Scientist: The target is an acyl carrier protein from an unclassified Streptomyces: MDSMRIDTDRATRRALIRDVAVAIFSAEPAAVEAATDFEKDLDVDSLLAVEFVVELESVLGVPLHVDQIPALMAGLDGAYDTVAETAGW

The starting binder is a nanobody, numbered sequentially along its chain: QVQLVQSGGGLVQAGGSLRLSCAASVRIDDLINMGWYRQAPGKQRELVADIFKSGRTKYADSGKGRFTISRDNAKNTVYLQMNRLKPEDTAVYYCHARLLGEETGEAWGQGTQVTVSS

Computed backbone of the complex, before any changes:
């Protein structure tokens, strides 16, 4: 189905997740891009992880749950895969 | 291009209060977060308070319990209420916003001086 080709693709949706991570974690965009474990690489604690989930849900409109935090913390690719599976992308 | 226009600020005695305002040229719904930073002479710019699209707020320890961030979505405006001001709060205060889905990502207000005298 042609949805104006504005349909969000992997790169665009991944960039939105990155922007939320940058804002919530107070991290540089390059550091967010490079991280493979947000908790370890960016010193994200459990409070920040919950805040990330809440804000990501608000920005993307995808219902997320705190049980998904470990997968959402596995870098941008892990976060994207988790959101995509939940959203049916 | 997002513009942030600040108002408020000025000179106040220790123990007094000030309210800062910041109006955005776009709807607040188009922002990830909006908030306030401050910079005292010879110091790095530091976060004071943020309010996020979800409505969640964050505060730096230095103003926690004394400062309150709030927003009025109808006016595209964010407020910082500063109570029980101390000389250490003297700084230039900058409004900041991070844009949702924009290429450049950030906007800053022009700055407003807050001076707290003993």
């Amino acid at each position: 189905m042609d949805s104006m080709r504005i349909d969000t693709d992997r790169a665009t949706r991944r960039a939105l997740i990155r922007d939320v991570a940058v804002a919530i974690f107070s991290a540089e965009p390059a550091a967010v891009e490079a991280a493979t474990d947000f908790e370890k690489d960016l010193d994200v604690d459990s409070l920040l992880a919950v805040e990330f989930v809440v804000e990501l849900e608000s920005v993307l409109g995808v219902p997320l749950h705190v049980d998904q935090i470990p997968a959402l913390m596995a870098g941008l690719d892990g976060a994207y895969d988790t959101v995509a599976e939940t959203a049916g992308w | 291009q997002v513009q942030l226009v600040q108002s408020g600020g000025g000179l106040v005695q220790a123990g007094g209060s000030l309210r800062l305002s910041c109006a955005a040229s776009v709807r607040i719904d188009d922002l990830i977060n909006m908030g306030w930073y401050r910079q005292a002479p010879g110091k790095q710019r530091e976060l004071v308070a943020d309010i996020f699209k979800s409505g969640r707020t964050k505060y730096a320890d230095s103003g926690k319990g004394r400062f309150t961030i709030s927003r009025d979505n109808a006016k595209n405006t964010v407020y910082l209420q500063m109570n029980r001001l101390k000389p250490e709060d003297t700084a230039v205060y900058y409004c900041h916003a991070r844009l949702l889905g924009e290429e450049t990502g950030e906007a800053w207000g022009q700055g407003t001086q807050v001076t707290v005298s003993s």

All structures and binding outcomes here are computed predictions, and none comes from an assay.

The first candidate is K53R/L100I. Binder K53, in CDR2, hydrogen-bonds through its backbone to target E55. Both it and L100, in CDR3, rest against target V59. Is the pair positive, negative or null for affinity?

Colleague: Positive, by prediction, so it becomes the running best. R53 keeps V59 and hydrogen-bonds to the side chain and backbone of target S58. I100 touches target L16 as well as V59, and binder I32 gains target V20. Arginine's extra donors and closer hydrophobic packing could each contribute.

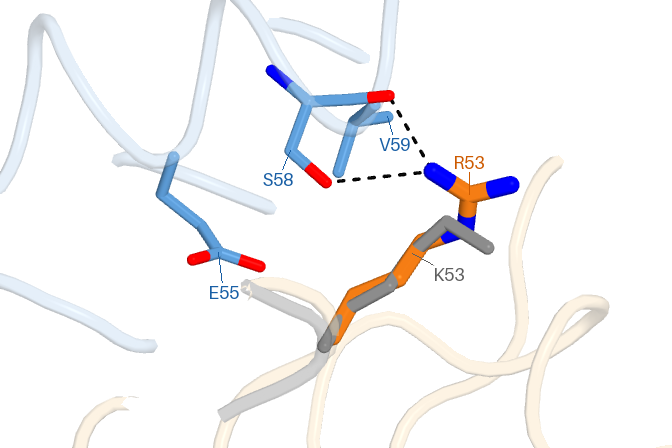
K53R beside target E55, S58 and V59, with the old side chain gray, the new one orange and target residues blue. Each close-up shows one of several predicted models, with close polar atoms joined by dashes; only those that persist from model to model count as bonds in the text.

Scientist: How does R53D alter the interaction, given that arginine's hold on target S58 and V59?

Colleague: The predicted interaction is greatly diminished, and no reliable binding mode emerges. Aspartate is probably too short to replace those contacts, and it brings negative charge near target E55.

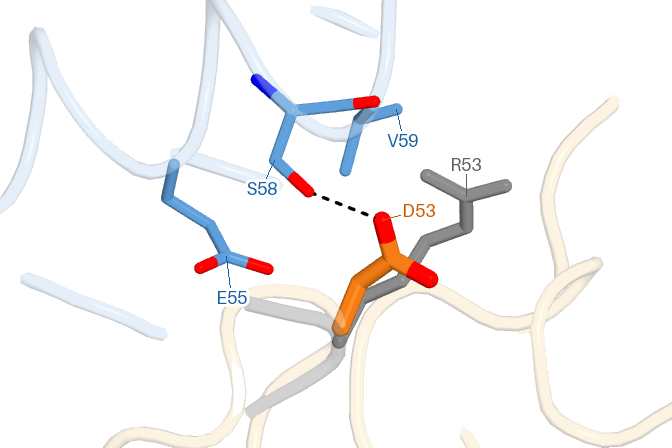
R53D with target E55, S58 and V59.

Scientist: Binder K58, in CDR2, hydrogen-bonds to target S26 and the backbone of target I24. Would you expect K58R to destabilise the complex?

Colleague: No, the complex is predicted to be stabilised, and R58 is carried forward. It bonds to the backbones of target A23 and I24, though the S26 bond is absent in this model. Its broad guanidinium group probably suits the carbonyls exposed at the end of that helix.

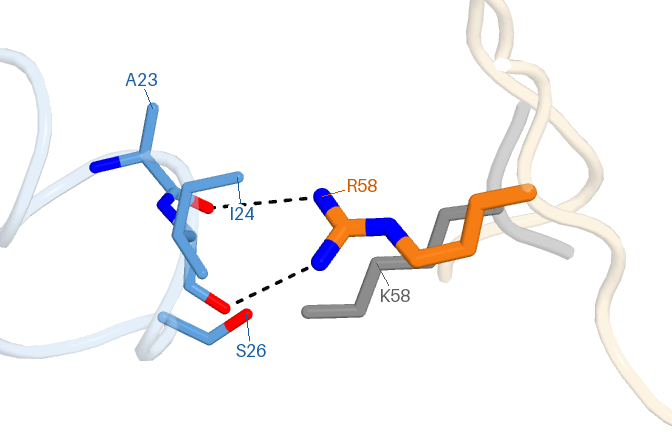
K58R with target A23, I24 and S26.

Scientist: Binder F52, also in CDR2, lies against target A23, I24 and E55. How would you rate F52W?

Colleague: Strongly negative for predicted affinity. The model cannot place the binder with confidence. The space between those helical residues seems to fit a phenyl ring but not the larger indole.

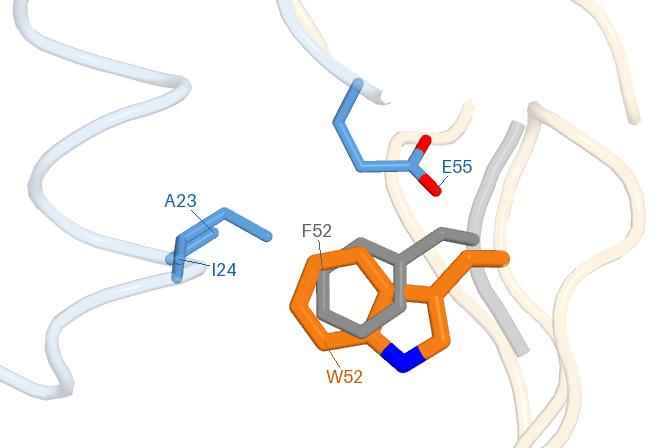
F52W with target A23, I24 and E55.

Scientist: In CDR3, binder G101 grazes target L16, and E102 has no lasting contact. What does G101T/E102G do to the interaction?

Colleague: It is predicted to be enhanced, giving a new running best. T101 only brushes target L16 and D19, but the G102 backbone hydrogen-bonds to target R18 and D19. Binder T104 also gains a backbone bond to D19 and packing against target P29. Glycine plausibly lets the loop approach the helix while removing an acid near D19.

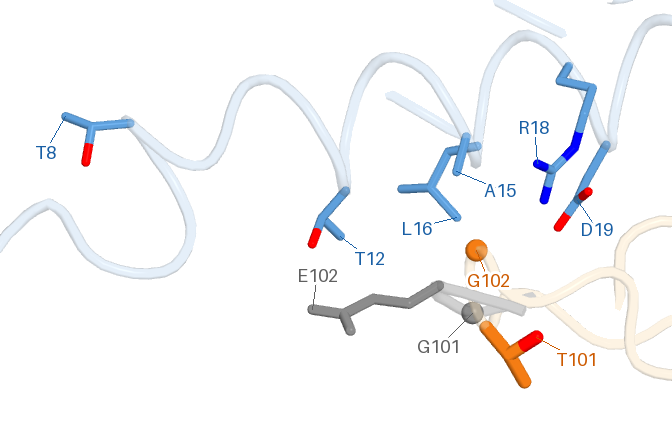
G101T/E102G with target residues including L16, R18 and D19.

Scientist: Next along the loop, binder E103 just brushes target R18 and D19. Would E103G destabilise the complex?

Colleague: No, predicted stability stays about the same, so E103 remains. Glycine is equally peripheral. Binder I100 picks up target L16, while binder R98 loses target A23. The glutamate side chain apparently contributes little.

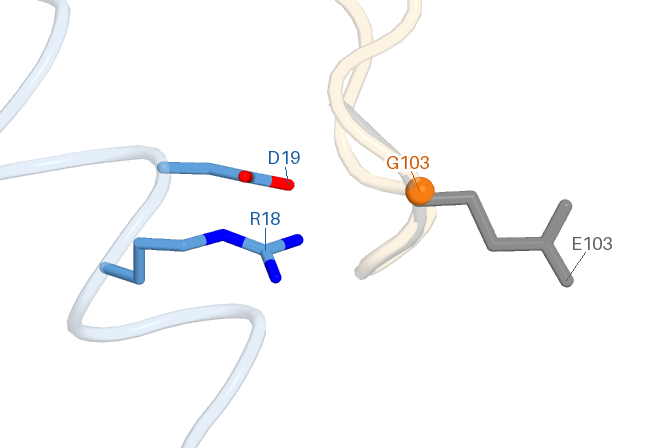
E103G with target R18 and D19.

Scientist: How do you rate F52Y/L99Y? Binder F52 covers target A23, I24 and E55, while L99, in CDR3, hardly reaches target D19.

Colleague: Very negative, according to the prediction, with no dependable arrangement of the complex. A hydroxyl could crowd the F52 site, as tryptophan seemed to, but Y99 may also be responsible.

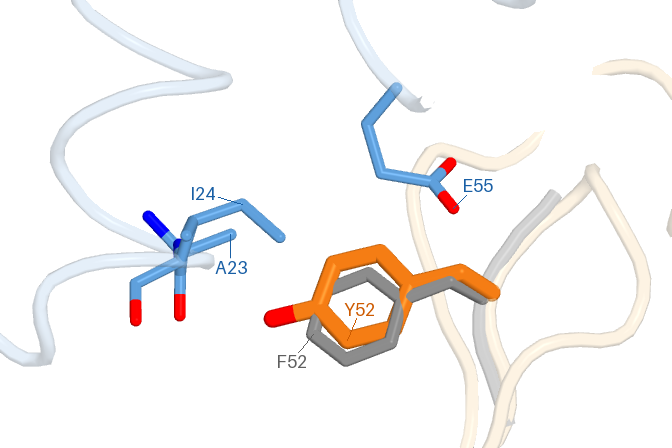
F52Y laid onto the earlier design's pose, with target A23, I24 and E55.

Scientist: Binder S54, in CDR2, bonds to target E55 through its side chain and backbone. The binder's G102 backbone bonds to target R18 and D19. How does S54N/G102F change the interaction?

Colleague: It is sharply diminished in the model, which finds no convincing placement. Both positions seem to rely on a close backbone approach, which either larger side chain could obstruct.

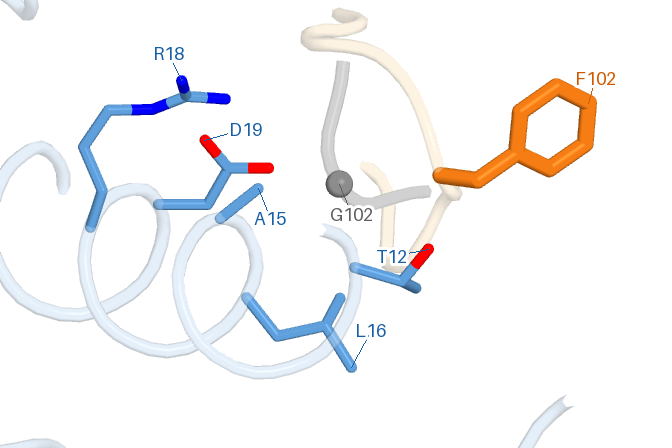
G102F laid onto the earlier design's pose, with target residues including R18 and D19.

Scientist: Binder M34, in CDR1, has no persistent target contact. Binder T104 hydrogen-bonds to target R18 and D19 and touches target P29. Would M34I/T104G destabilise the complex?

Colleague: No, it is predicted to be more stable, and both mutations join the running best. I34 stays off the target, and G104 keeps only the backbone bond to D19. Binder I100 gains target L16, while G102 loses its D19 bond here. These contacts don't explain the gain, and neither mutation can take sole credit.

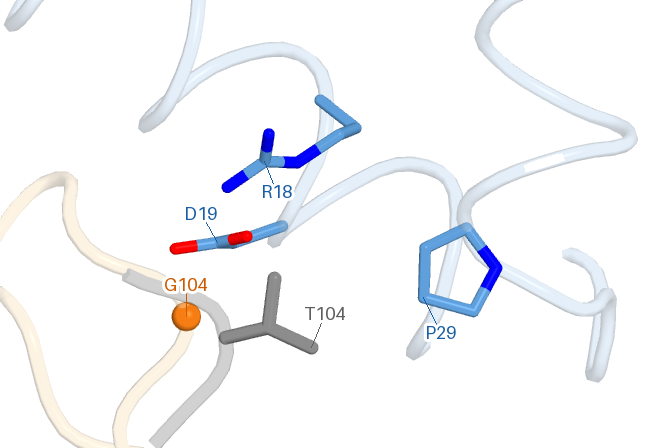
T104G with target R18, D19 and P29.

Scientist: Binder L99 makes only glancing contact with target D19. Is L99P positive, negative or null?

Colleague: Positive for predicted affinity, so proline is kept. It makes no regular target contact, and binder I100 loses target L16. Proline may stiffen CDR3 in a useful shape, though the contacts can't establish that.

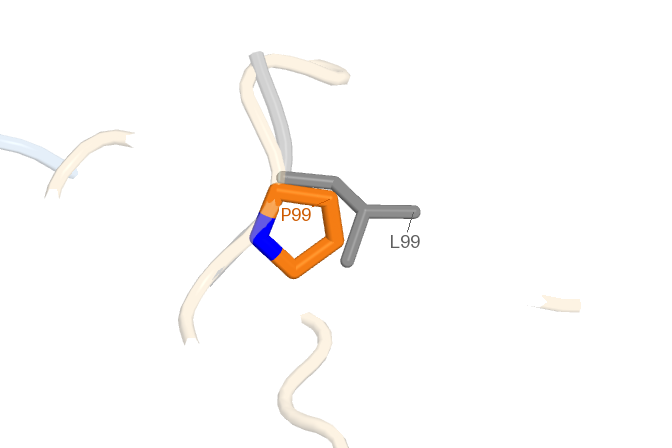
L99P, with no target residue close enough to draw.

Scientist: In CDR2, binder R56 lies against target E51 and forms a salt bridge with it. Binder R58 now bonds to target S26 as well as the A23 and I24 backbones. What does R56K/R58V do?

Colleague: The predicted interaction is much diminished, with no trustworthy binding mode. Lysine keeps the charge, whereas valine's side chain cannot hydrogen-bond. That makes R58V the likelier cause, although it isn't isolated.

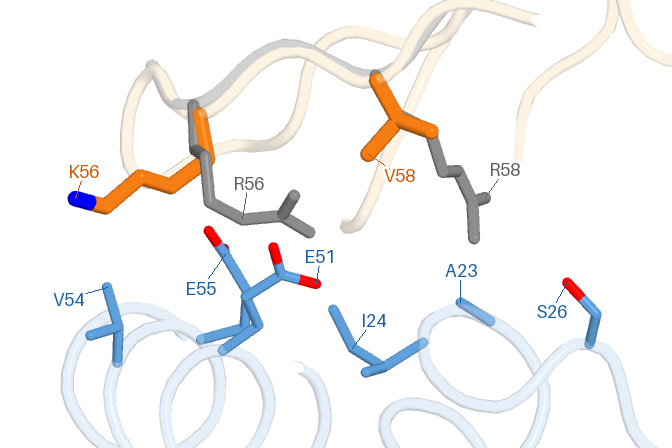
R56K/R58V laid onto the earlier design's pose, with target residues including A23, I24, S26 and E51.

Scientist: Would R56Y/G104F destabilise the complex? Binder R56 pairs with target E51, and the binder's G104 backbone bonds to target D19.

Colleague: Yes, severely, by prediction. Y56 lies against target I24 and E51, and F104 against target R18 and P29, but the salt bridge and the D19 bond vanish. Binder R53, R58 and R98 also shed contacts. The added aromatic packing seems a poor substitute for those polar interactions.

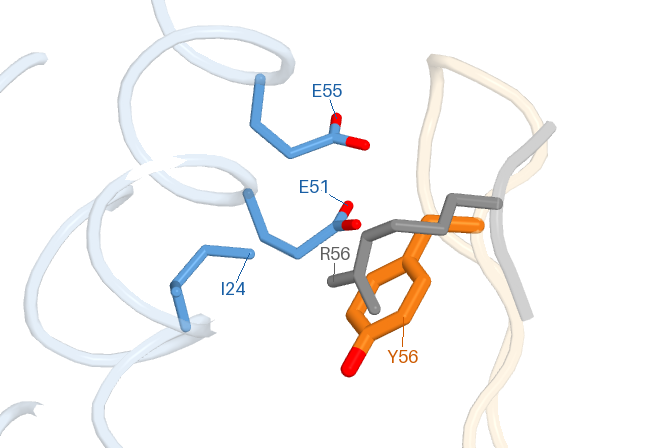
R56Y with target I24, E51 and E55.

Scientist: Binder N33, in CDR1, skims target A23, and G104 has that backbone bond to target D19. How would you rate N33S/G104A?

Colleague: Roughly null in the model, so the running best stands. S33 still skims A23, while A104 keeps the bond and touches target P29. Binder R53 and E103 gain backbone bonds to target E55 and D19 respectively, and binder R56 loses its packing on target E51. Small side chains appear to be tolerated at both positions.

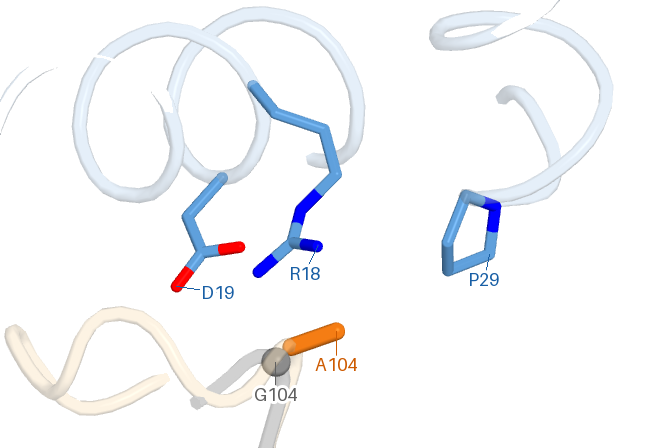
G104A with target R18, D19 and P29.

Scientist: Binder I32, in CDR1, sits against target D19 and V20, with N33 alongside, just reaching target A23. How does I32L/N33W alter the interaction?

Colleague: It is predicted to be greatly diminished. L32 adds target V59, and W33 hardly engages. Binder R98 gains a salt bridge to D19, and I100 reaches target L16. However, binder F52 loses A23, R53 loses its packing on target S58, and R58 loses its bond to target I24. The altered CDR1 may be unseating CDR2.

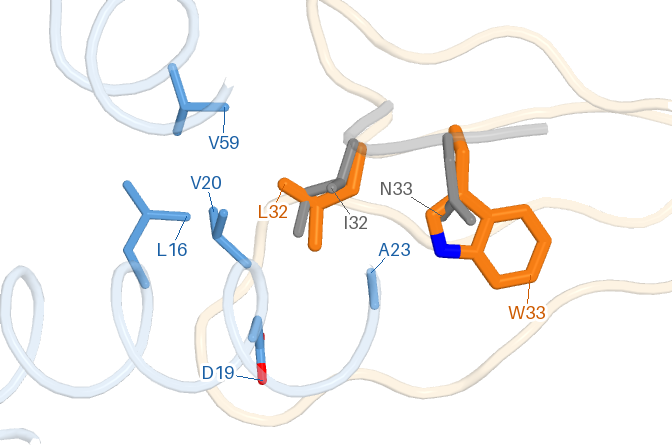
I32L/N33W with target L16, D19, V20, A23 and V59.

Scientist: Would you expect R56E/R98Y to destabilise the complex? Binder R56 bridges to target E51, and R98, in CDR3, touches target A23.

Colleague: Yes, it is predicted to be destabilised. Y98 hydrogen-bonds to target D19 and lies along D19, V22 and A23, but E56 puts a negative charge beside target E51. Binder F52 loses A23, and R58 loses its bonds to target A23 and S26. Repulsion probably outweighs whatever the tyrosine offers.

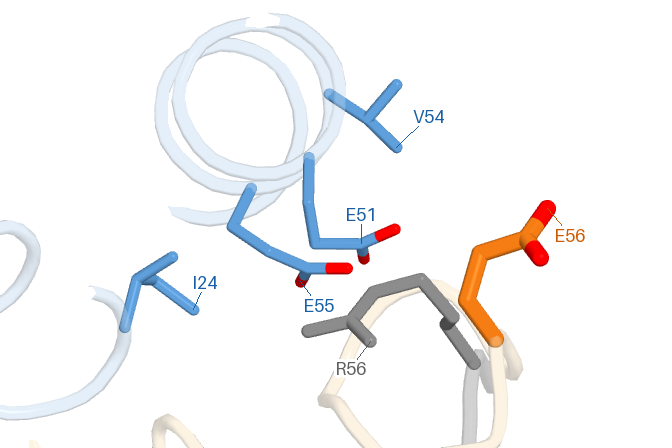
R56E with target I24, E51, V54 and E55.

Scientist: The binder's G102 backbone bonds to target R18 and D19 in the running best. How do you rate G102E?

Colleague: Negative for predicted affinity. The restored glutamate touches target T12, but those backbone bonds disappear, as does the one from binder G104 to D19. This isolates position 102 and supports the idea that glycine lets the loop lie close to the helix.

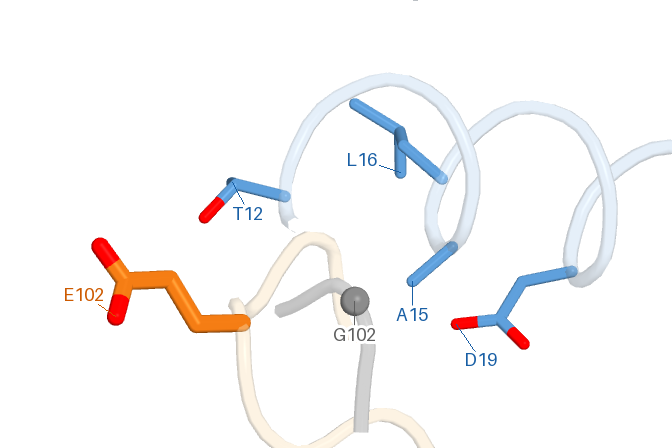
G102E with target T12, A15, L16 and D19.

Scientist: What does F52Y/S54T do to the interaction? Binder F52 rests on target A23, I24 and E55, and binder S54 hydrogen-bonds to that same glutamate.

Colleague: It is heavily diminished in the prediction, leaving the binder's placement uncertain. Even an added hydroxyl or methyl may crowd this region. Y52 has now appeared in two unfavourable pairs, though never alone.

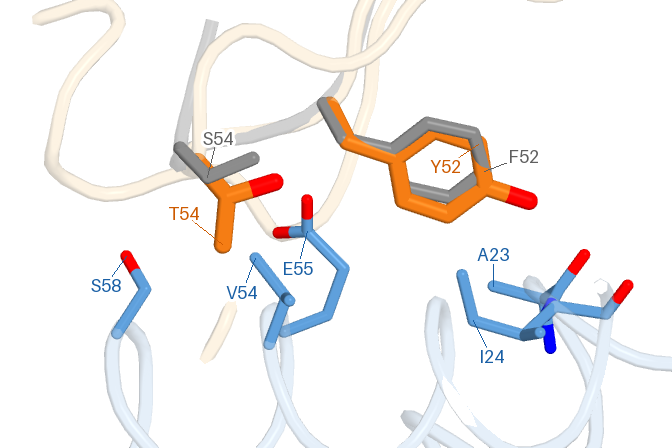
F52Y/S54T laid onto the earlier design's pose, with target residues including A23, I24 and E55.

Scientist: Binder R53 hydrogen-bonds to target S58 and lies against S58 and V59, while binder G104 bonds to target D19. Would R53K/G104W destabilise the complex?

Colleague: Yes, the model makes it less stable. K53 keeps the packing but drops the hydrogen bonds, and W104 finds no stable contact. Either loss could matter, and the first suggests that positive charge alone doesn't reproduce arginine's role.

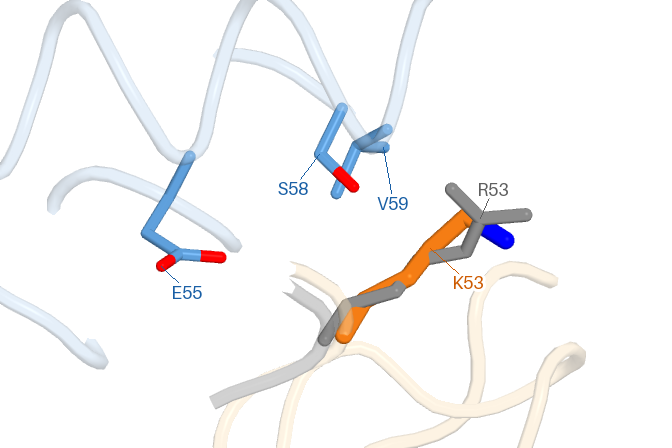
R53K with target E55, S58 and V59.

Scientist: Binder N33 has only its faint contact with target A23. Is N33R positive, negative or null?

Colleague: Strongly negative, by prediction. R33 hydrogen-bonds to the backbone of target I24, but the binder shifts. Its I32 leaves target D19 and V20 for A23, I24 and E55, and its F52 loses A23. The long side chain apparently gains its bond by displacing better packing.

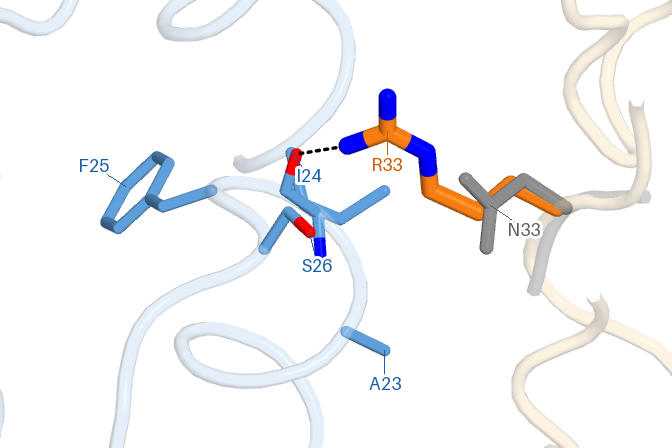
N33R, with the old binder laid onto the new pose beside target A23, I24, F25 and S26.

Scientist: Which design comes out best overall?

Colleague: The one carrying M34I/K53R/K58R/L99P/L100I/G101T/E102G/T104G. It is predicted to bind far better than the start, and its interface is modelled with confidence. Its sequence is: QVQLVQSGGGLVQAGGSLRLSCAASVRIDDLINIGWYRQAPGKQRELVADIFRSGRTRYADSGKGRFTISRDNAKNTVYLQMNRLKPEDTAVYYCHARPITGEGGEAWGQGTQVTVSS

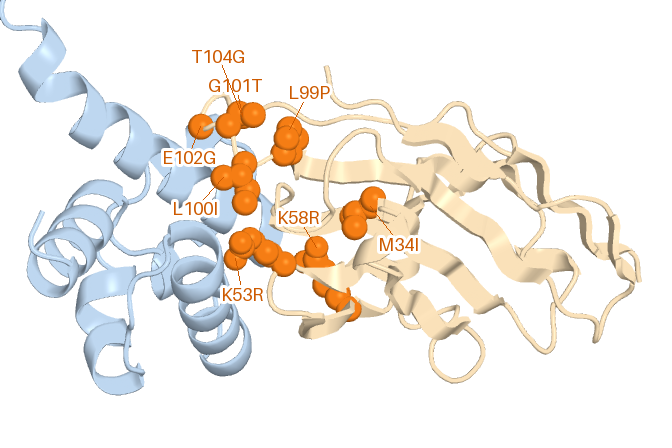
The whole final complex, target pale blue and binder pale orange, with side chains that differ from the start as orange spheres.

Scientist: What does this target want from a binder?

Colleague: The predictions favour hydrophobic packing on its helices, supported by well-placed hydrogen bonds. Binder F52 fits over target A23, I24 and E55, binder I32 against D19 and V20, and binder I100 against V59. Binder R98 also rests on A23.

In CDR2, they favour a small S54 bonding to target E55, and arginines around it: R53 for target S58, R56 for target E51, and R58 for target S26 and the A23 and I24 backbones. In CDR3, they favour proline at 99, glycine at 102 and a small residue at 104, leaving the backbone free to meet target R18 and D19.

They disfavour tryptophan at binder position 52, arginine at 33, and acids at 53 or 102. An acid at 56 and added bulk at 54 or 104 also look costly, as does tyrosine at 52, although that evidence comes only from paired mutations.